# Nanobody edits against a cold-shock protein from Acidimicrobiia

Target, the cold-shock protein: MQGVIKSYDPVTGDGVLVNEADLADIDLAADALEGSLFRMLRQGQRVQFDLDENGRATRLRLGSEVDMGTPEF

Starting nanobody, numbered sequentially along the chain: EVQLAESGGGLVEPGGSLRLSCAASGRVSNILYMGWGRQAPGKQRELVATIFDNGIILYVDSVKGRFTISRDNAKNTVYLQMNSLKPEDTAVYYCNAAINIRRGRVEDSWGQGTQVTVSS

Predicted complex (target, then binder):
């Protein structure tokens, strides 16, 4: 699944993304950045994500390219 | 505060076109992205198109290829060109702005709405 970061609070780790399929807001899970390449998120950043059992976004990865964190040239 | 003023709604036959406009005023430097939502009678309001500051544009699948969102940054105005309109597009269309209020906190602002009716 892909989406675009709407908000992120680096102090609390709270955030919201816009799901690209239906433009619905999806809350970030508490573990959303665990094991990822992300140190923080910025508004407008495109990401790939999975839904957890509570419908929150987890396992965030780079979006719009393949799911790799390495830039393609 | 940000104020949003929509215009361009109306009555149109199936297959027709309308262009919606939304002018933002007030603290417009805090706007992070703008978009359009719609609410049909008896349904929840849904976003249909958004345009982010960085130029990313998103559409829901039901309007993709038929609706085009665009932005005039100098006027803080977004447009929604609606082509190939269908009766199921009948709704009140609301302009939306996402506003950065502080510390990465973003809130949505919504306009008053403009009626679009696609009559058979």
């Amino acid at each position: 699944m892909q989406g675009v970061i709407k908000s992120y609070d680096p102090v609390t780790g709270d955030g919201v993304l816009v799901n690209e399929a239906d433009l619905a807001d999806i809350d970030l899970a508490a573990d959303a950045l665990e094991g990822s390449l992300f140190r923080m998120l910025r508004q407008g950043q495109r990401v790939q994500f999975d839904l957890d059992e509570n419908g929150r976004a987890t396992r965030l990865r780079l979006g719009s390219e393949v799911d790799m964190g390495t830039p393609e040239f | 505060e940000v104020q949003l003023a929509e215009s361009g709604g109306g009555l149109v036959e199936p297959g027709g076109s309308l262009r919606l406009s939304c002018a933002a005023s007030g603290r417009v430097s805090n706007i992070l992205y703008m978009g359009w939502g719609r609410q049909a009678p008896g349904k929840q309001r849904e976003l249909v198109a958004t345009i982010f500051d960085n130029g990313i544009i998103l559409y829901v699948d039901s309007v993709k290829g038929r609706f085009t969102i665009s932005r005039d940054n100098a006027k803080n105005t977004v447009y929604l060109q609606m082509n190939s309109l269908k009766p199921e597009d009948t709704a009140v269309y609301y302009c939306n702005a996402a506003i950065n209020i502080r510390r990465g906190r973003v809130e949505d602002s919504w306009g008053q709405g403009t009626q679009v009716t696609v009559s058979s």

All structures and binding outcomes here came from computational predictions, not measurements.

## L58I

Binder L58, in CDR2, lay against target V4, E20 and L23. The isoleucine mutant was a much poorer predicted binder and was dropped. It could not be placed reliably on the target. Isoleucine matches leucine in size but branches next to the backbone, a shape this site may not accommodate.

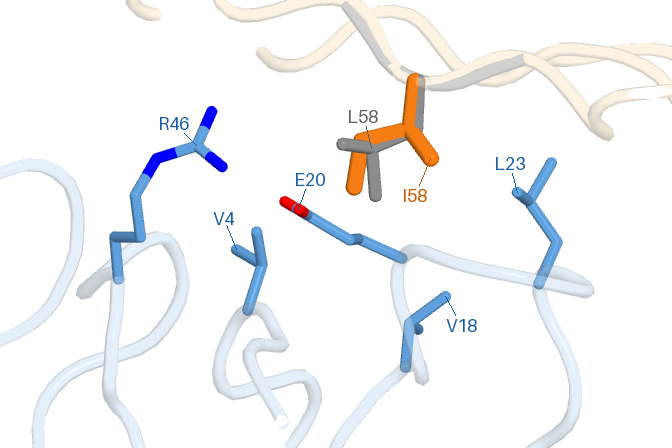
L58I laid onto the earlier design's pose near target V4, V18, E20, L23 and R46, with the old side chain gray, the new one orange and target residues blue. Dashes in these pictures mark polar contacts in a single prediction; only those that persist from model to model count as bonds in the text.

## L32V

In CDR1, binder L32 rested against target Q43. Predicted affinity increased with valine, and this mutant became the working design. V32 kept the Q43 contact, so the shorter side chain may simply have fitted that space more comfortably.

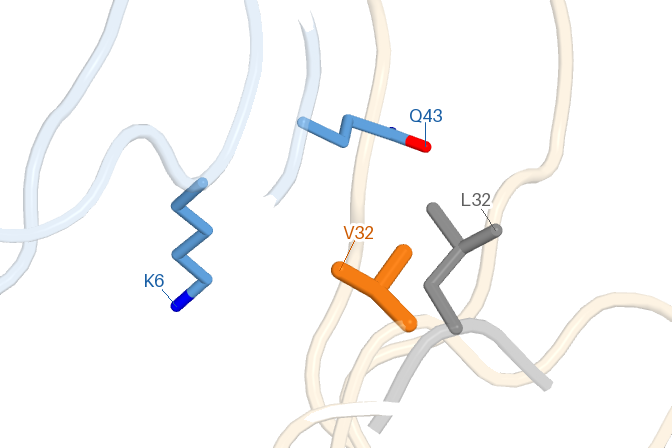
L32V with target K6 and Q43.

## V106H

Binder V106, in CDR3, touched target K6 and S7. The histidine mutant ranked lower and was set aside. H106 hydrogen-bonded to K6 and reached target V16, while binder R103 met target P10. However, binder I56 lost target V4, and binder N100 lost its hydrogen bond to target Q43. The larger side chain probably displaced contacts elsewhere.

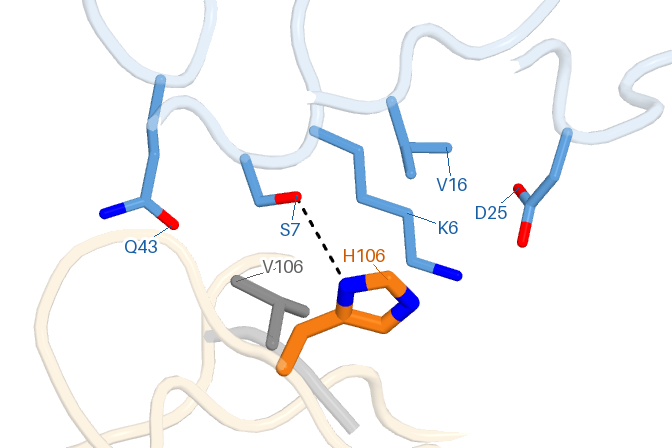
V106H with target K6, S7, V16, D25 and Q43.

## I101V and R105H

Neither of these binder CDR3 residues had a persistent contact with the target. The double mutant came out ahead in the prediction and became the working design. V101 remained free of the target, and H105 only grazed target D9. These contacts do not explain the gain, and neither edit can be credited alone.

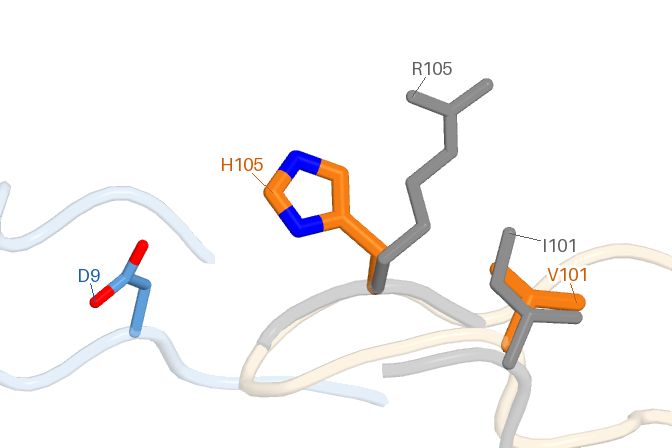
R105H and I101V with target D9.

## V106W

Binder V106 still sat against target K6 and S7. With tryptophan there, predicted binding was much weaker, and the edit was discarded. W106 kept both partners and added target V16, and binder V32 reached K6. Hydrogen bonds from binder Y33 to K6 and from binder N100 to target Q43 disappeared, suggesting that extra bulk again disturbed the surrounding interface.

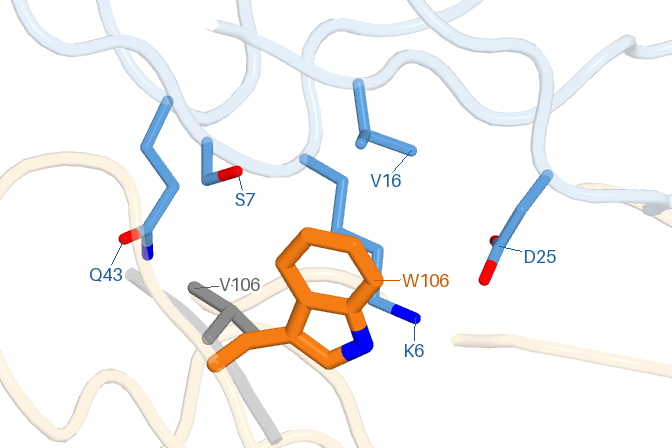
V106W with target K6, S7, V16, D25 and Q43.

## M34L

Binder M34, in CDR1, did not consistently touch the target. Predicted affinity was essentially unchanged with leucine, and methionine was retained. L34 also stayed off the target, as might be expected for a conservative exchange outside the interface.

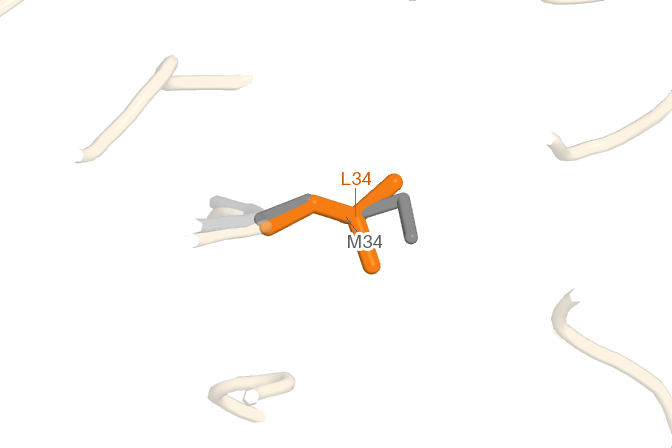
M34L, with no target residue near enough to draw.

## Y33N and D108R

Binder Y33, in CDR1, hydrogen-bonded to target K6 and lay against K6 and V18. Binder D108, in CDR3, formed a salt bridge with K6, although it was also near the like-charged target D25. Predicted affinity decreased sharply, and both edits were rejected. No dependable binding arrangement emerged. Removing the aromatic ring or placing a positive charge beside K6 could each have been responsible.

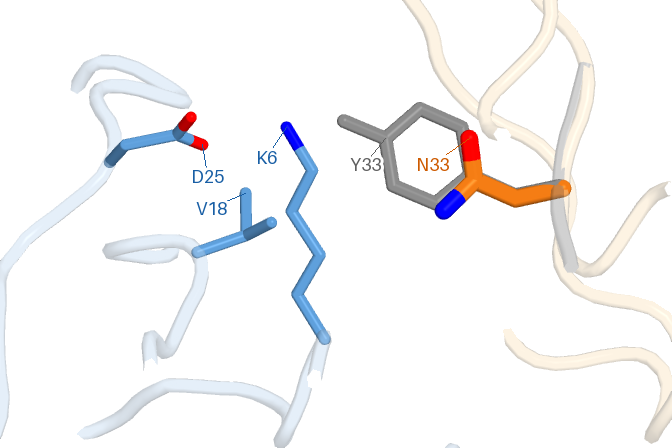
Y33N laid onto the earlier design's pose, with target K6, V18 and D25.

## Y33F and I56E

Binder Y33 contacted target K6 and V18 and hydrogen-bonded to K6, while binder I56, in CDR2, only brushed target V4, G44 and R46. The mutant ranked about level with the working design and was not adopted. F33, lacking the hydroxyl, lost the hydrogen bond but kept both packing partners. E56 touched V4 and formed a salt bridge with R46. Binder N54 gained packing against G44, and binder F52 lost V18. Gains and losses may have cancelled, or each may have mattered little.

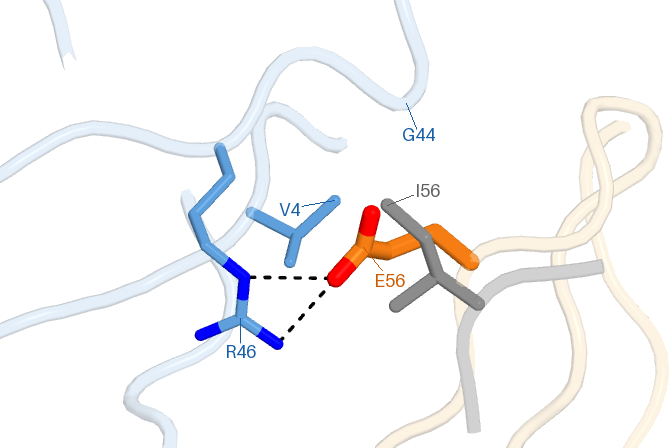
I56E with target V4, G44 and R46.

## V32L and V101I

These edits restored two starting residues: binder V32 touched target Q43, and binder V101 had no regular partner. The mutant came out behind in the prediction, so both valines stayed. L32 reached target K6 as well as Q43, I101 remained clear of the target, and binder L58 lost target V4. The result agreed with the earlier preference for valine at 32, though it did not isolate that position.

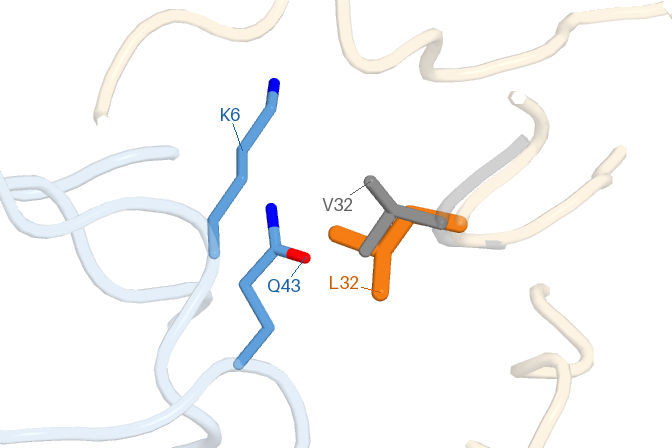
V32L with target K6 and Q43.

## F52W

Binder F52, in CDR2, lay against target V4, V18 and G44. Tryptophan gave a better predicted binder, which became the working design. W52 kept those partners and extended to target I5 and K6, although binder L58 lost V4. The broader ring probably covered this largely nonpolar strand surface more completely.

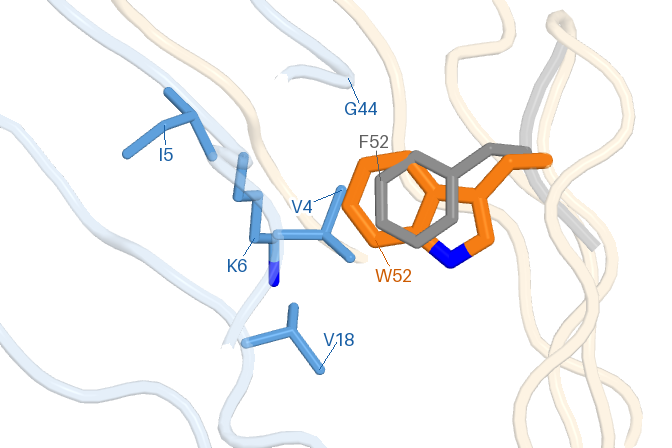
F52W with target V4, I5, K6, V18 and G44.

## N30S

Binder N30, in CDR1, had no lasting contact with the target. Serine made little difference to predicted binding and was not carried forward. S30 likewise found no partner, so the interface was probably indifferent to this exchange of small polar residues.

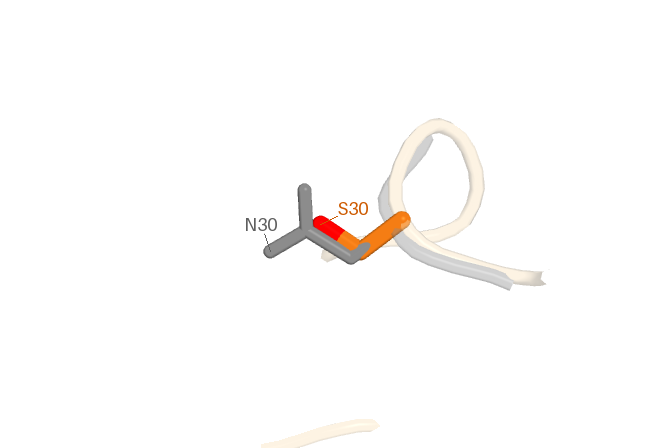
N30S, with no target residue within drawing range.

## V28T and R103P

Binder V28, in CDR1, was off the interface, and binder R103, in CDR3, skimmed target D9. The prediction placed this mutant about even with the working design, which was kept. Neither T28 nor P103 engaged the target. Despite their opposite charges, R103 and D9 apparently contributed little as a pair.

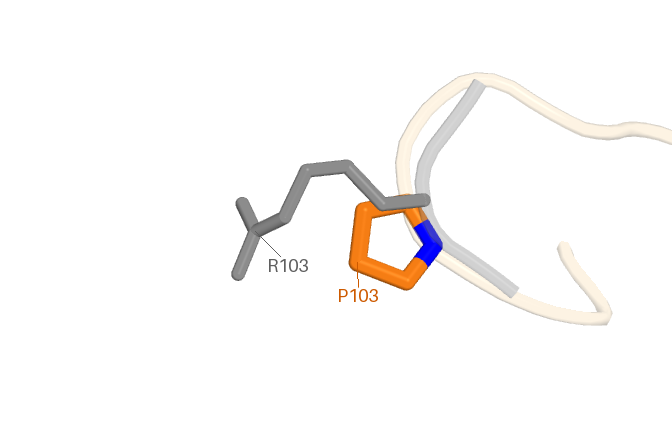
R103P, with no target residue close enough to show.

## V28T and I99V

Neither binder V28 nor binder I99, in CDR3, maintained contact with the target. Predicted affinity held roughly steady, and the edits were left out. T28 and V99 also lacked target partners, which probably explains why these modest changes were tolerated.

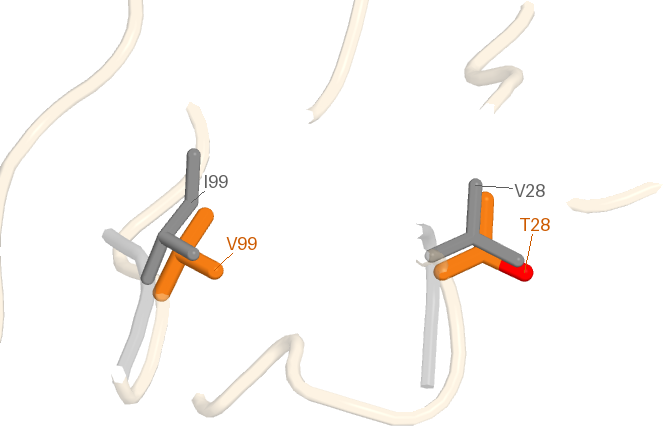
V28T and I99V, with no target residue near enough to draw.

## M34L

Binder M34 remained outside the interface in the working design, which now carried W52. The leucine mutant ranked about the same and was not retained. L34 again formed no stable target contact, suggesting that either hydrophobic residue could serve here.

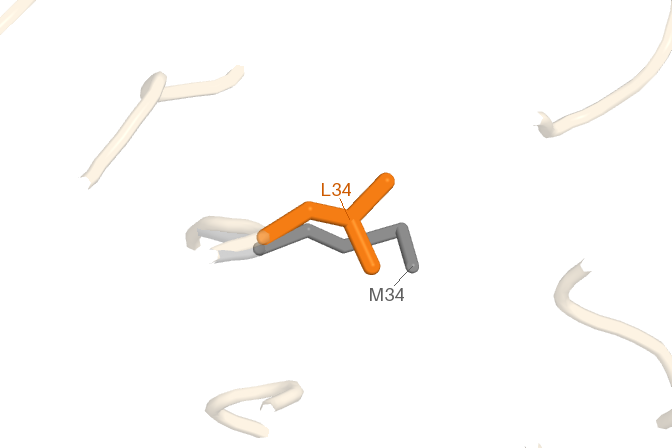
M34L, with no target residue within drawing range.

## W52L

Binder W52 spanned target V4, I5, K6, V18 and G44. Predicted binding was far weaker with leucine, so tryptophan stayed. The model could not settle on a binding arrangement. Hydrophobicity alone seemed insufficient: across leucine, phenylalanine and tryptophan, the predictions favored increasing flat, aromatic surface.

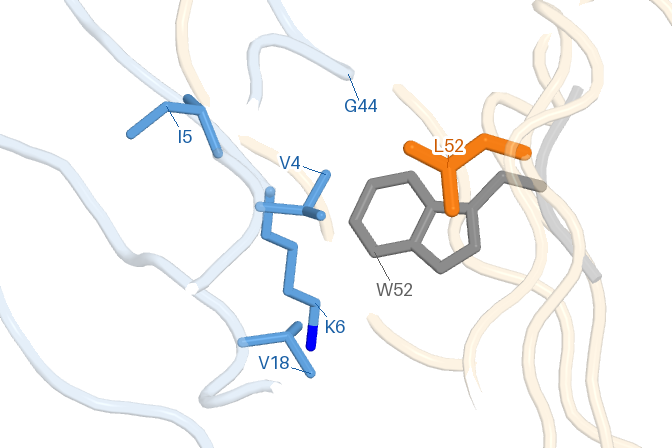
W52L with target V4, I5, K6, V18 and G44.

## I99V and R103P

Binder I99 had no consistent target partner, and binder R103 made only glancing contact with target D9. Predicted affinity hardly moved, and the working design stood. V99 and P103 both stayed off the target, supporting the inference that these CDR3 side chains did little at the interface.

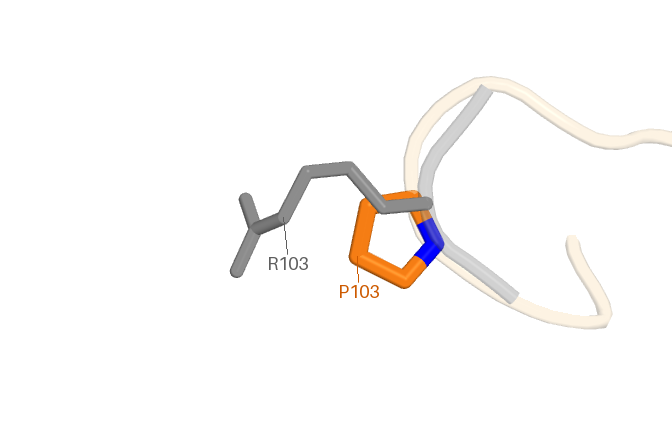
R103P, with no target residue close enough to show.

## W52K and I56M

Binder W52 covered target V4, I5, K6, V18 and G44, and binder I56 now rested on target V4 and R46. This mutant ranked far lower and was discarded. Its position on the target was uncertain. Lysine removed the ring and introduced a positive charge near K6, a plausible cause given W52L, but an effect of I56M could not be excluded.

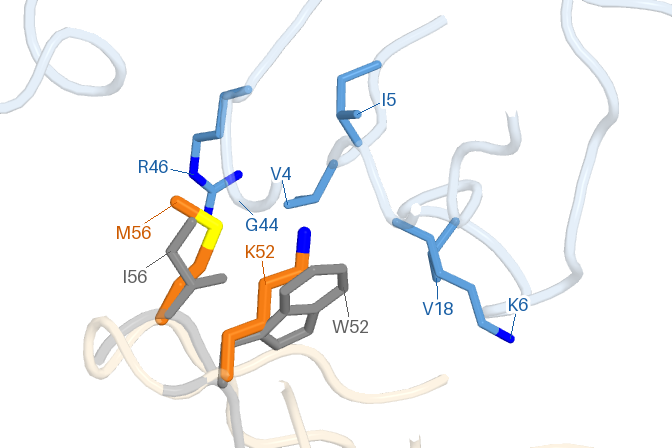
W52K and I56M laid onto the earlier design's pose, with target V4, I5, K6, V18, G44 and R46.

## V106L

Binder V106 contacted target K6 and S7. Leucine made a markedly poorer predicted binder and was rejected. L106 kept the same partners, but binder Y33 lost target V18 and binder I56 lost target R46. As with histidine and tryptophan, a side chain larger than valine appeared to unsettle contacts elsewhere.

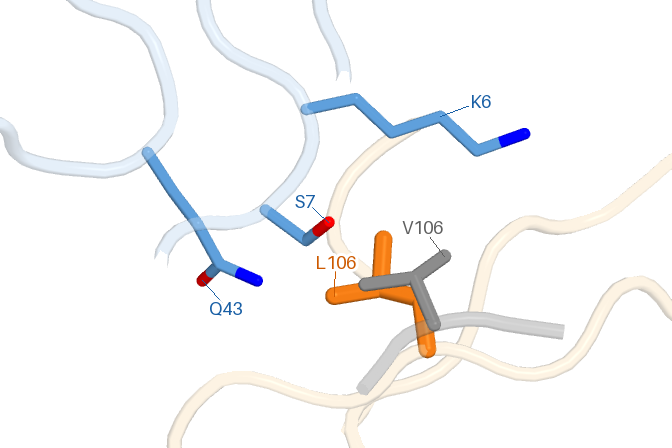
V106L with target K6, S7 and Q43.

## L58S

Binder L58 now touched target E20 and L23. With serine, predicted binding was about as strong as before, and leucine was kept. S58 only grazed L23, and binder I56 lost target R46. Leucine's packing thus seemed dispensable with W52 present. The earlier L58I result may have reflected an awkward branched shape rather than lost contact, although the backgrounds differed.

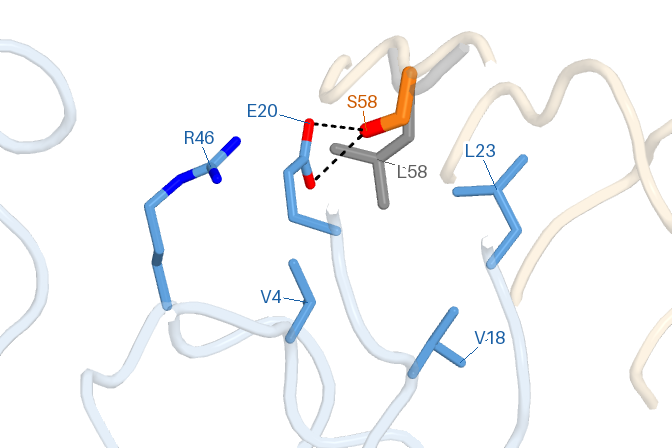
L58S with target V4, V18, E20, L23 and R46.

## The final design

The best design carried L32V, F52W, I101V and R105H. It ranked far higher than the starting nanobody, and its interface was predicted with confidence.

Final sequence: EVQLAESGGGLVEPGGSLRLSCAASGRVSNIVYMGWGRQAPGKQRELVATIWDNGIILYVDSVKGRFTISRDNAKNTVYLQMNSLKPEDTAVYYCNAAINVRRGHVEDSWGQGTQVTVSS

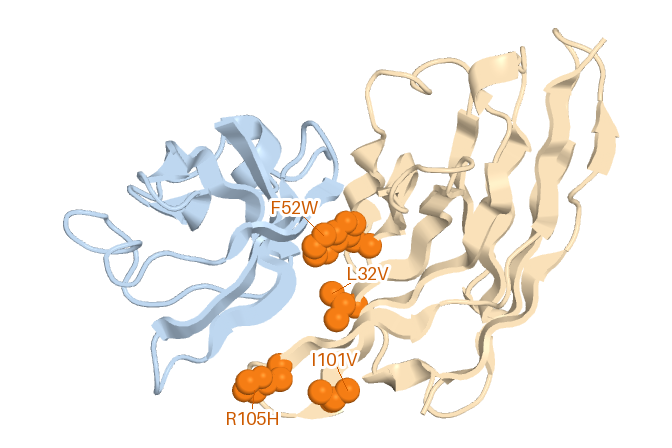
The whole final complex, with the target pale blue, the binder pale orange and side chains that differ from the start as orange spheres.

## What the predictions favor against this target

The predictions favor a broad aromatic residue at binder 52, with tryptophan the best tested, covering target V4, I5, K6, V18 and G44. Target K6 is also surrounded by binder Y33, V106 and D108. The models support retaining an aromatic ring at 33, a compact valine at 106 and the salt-bridging aspartate at 108, although 33 and 108 were never changed alone.

At target Q43, valine is preferred to leucine at binder 32, alongside a hydrogen bond from binder N100. Binder N54 hydrogen-bonds to the backbone of target G44, and framework L47 and V60 rest on target L23, but these binder positions were not varied. Position 56 appears to accept isoleucine or glutamate beside target R46, and 58 leucine or serine. V101 and H105 are favored as a pair, for unclear reasons, whereas the edits tried at 28, 30, 34, 99 and 103 made little difference.

The predictions argue against nonaromatic residues at 52, side chains larger than valine at 106, isoleucine at 58, and the combination of Y33N with D108R.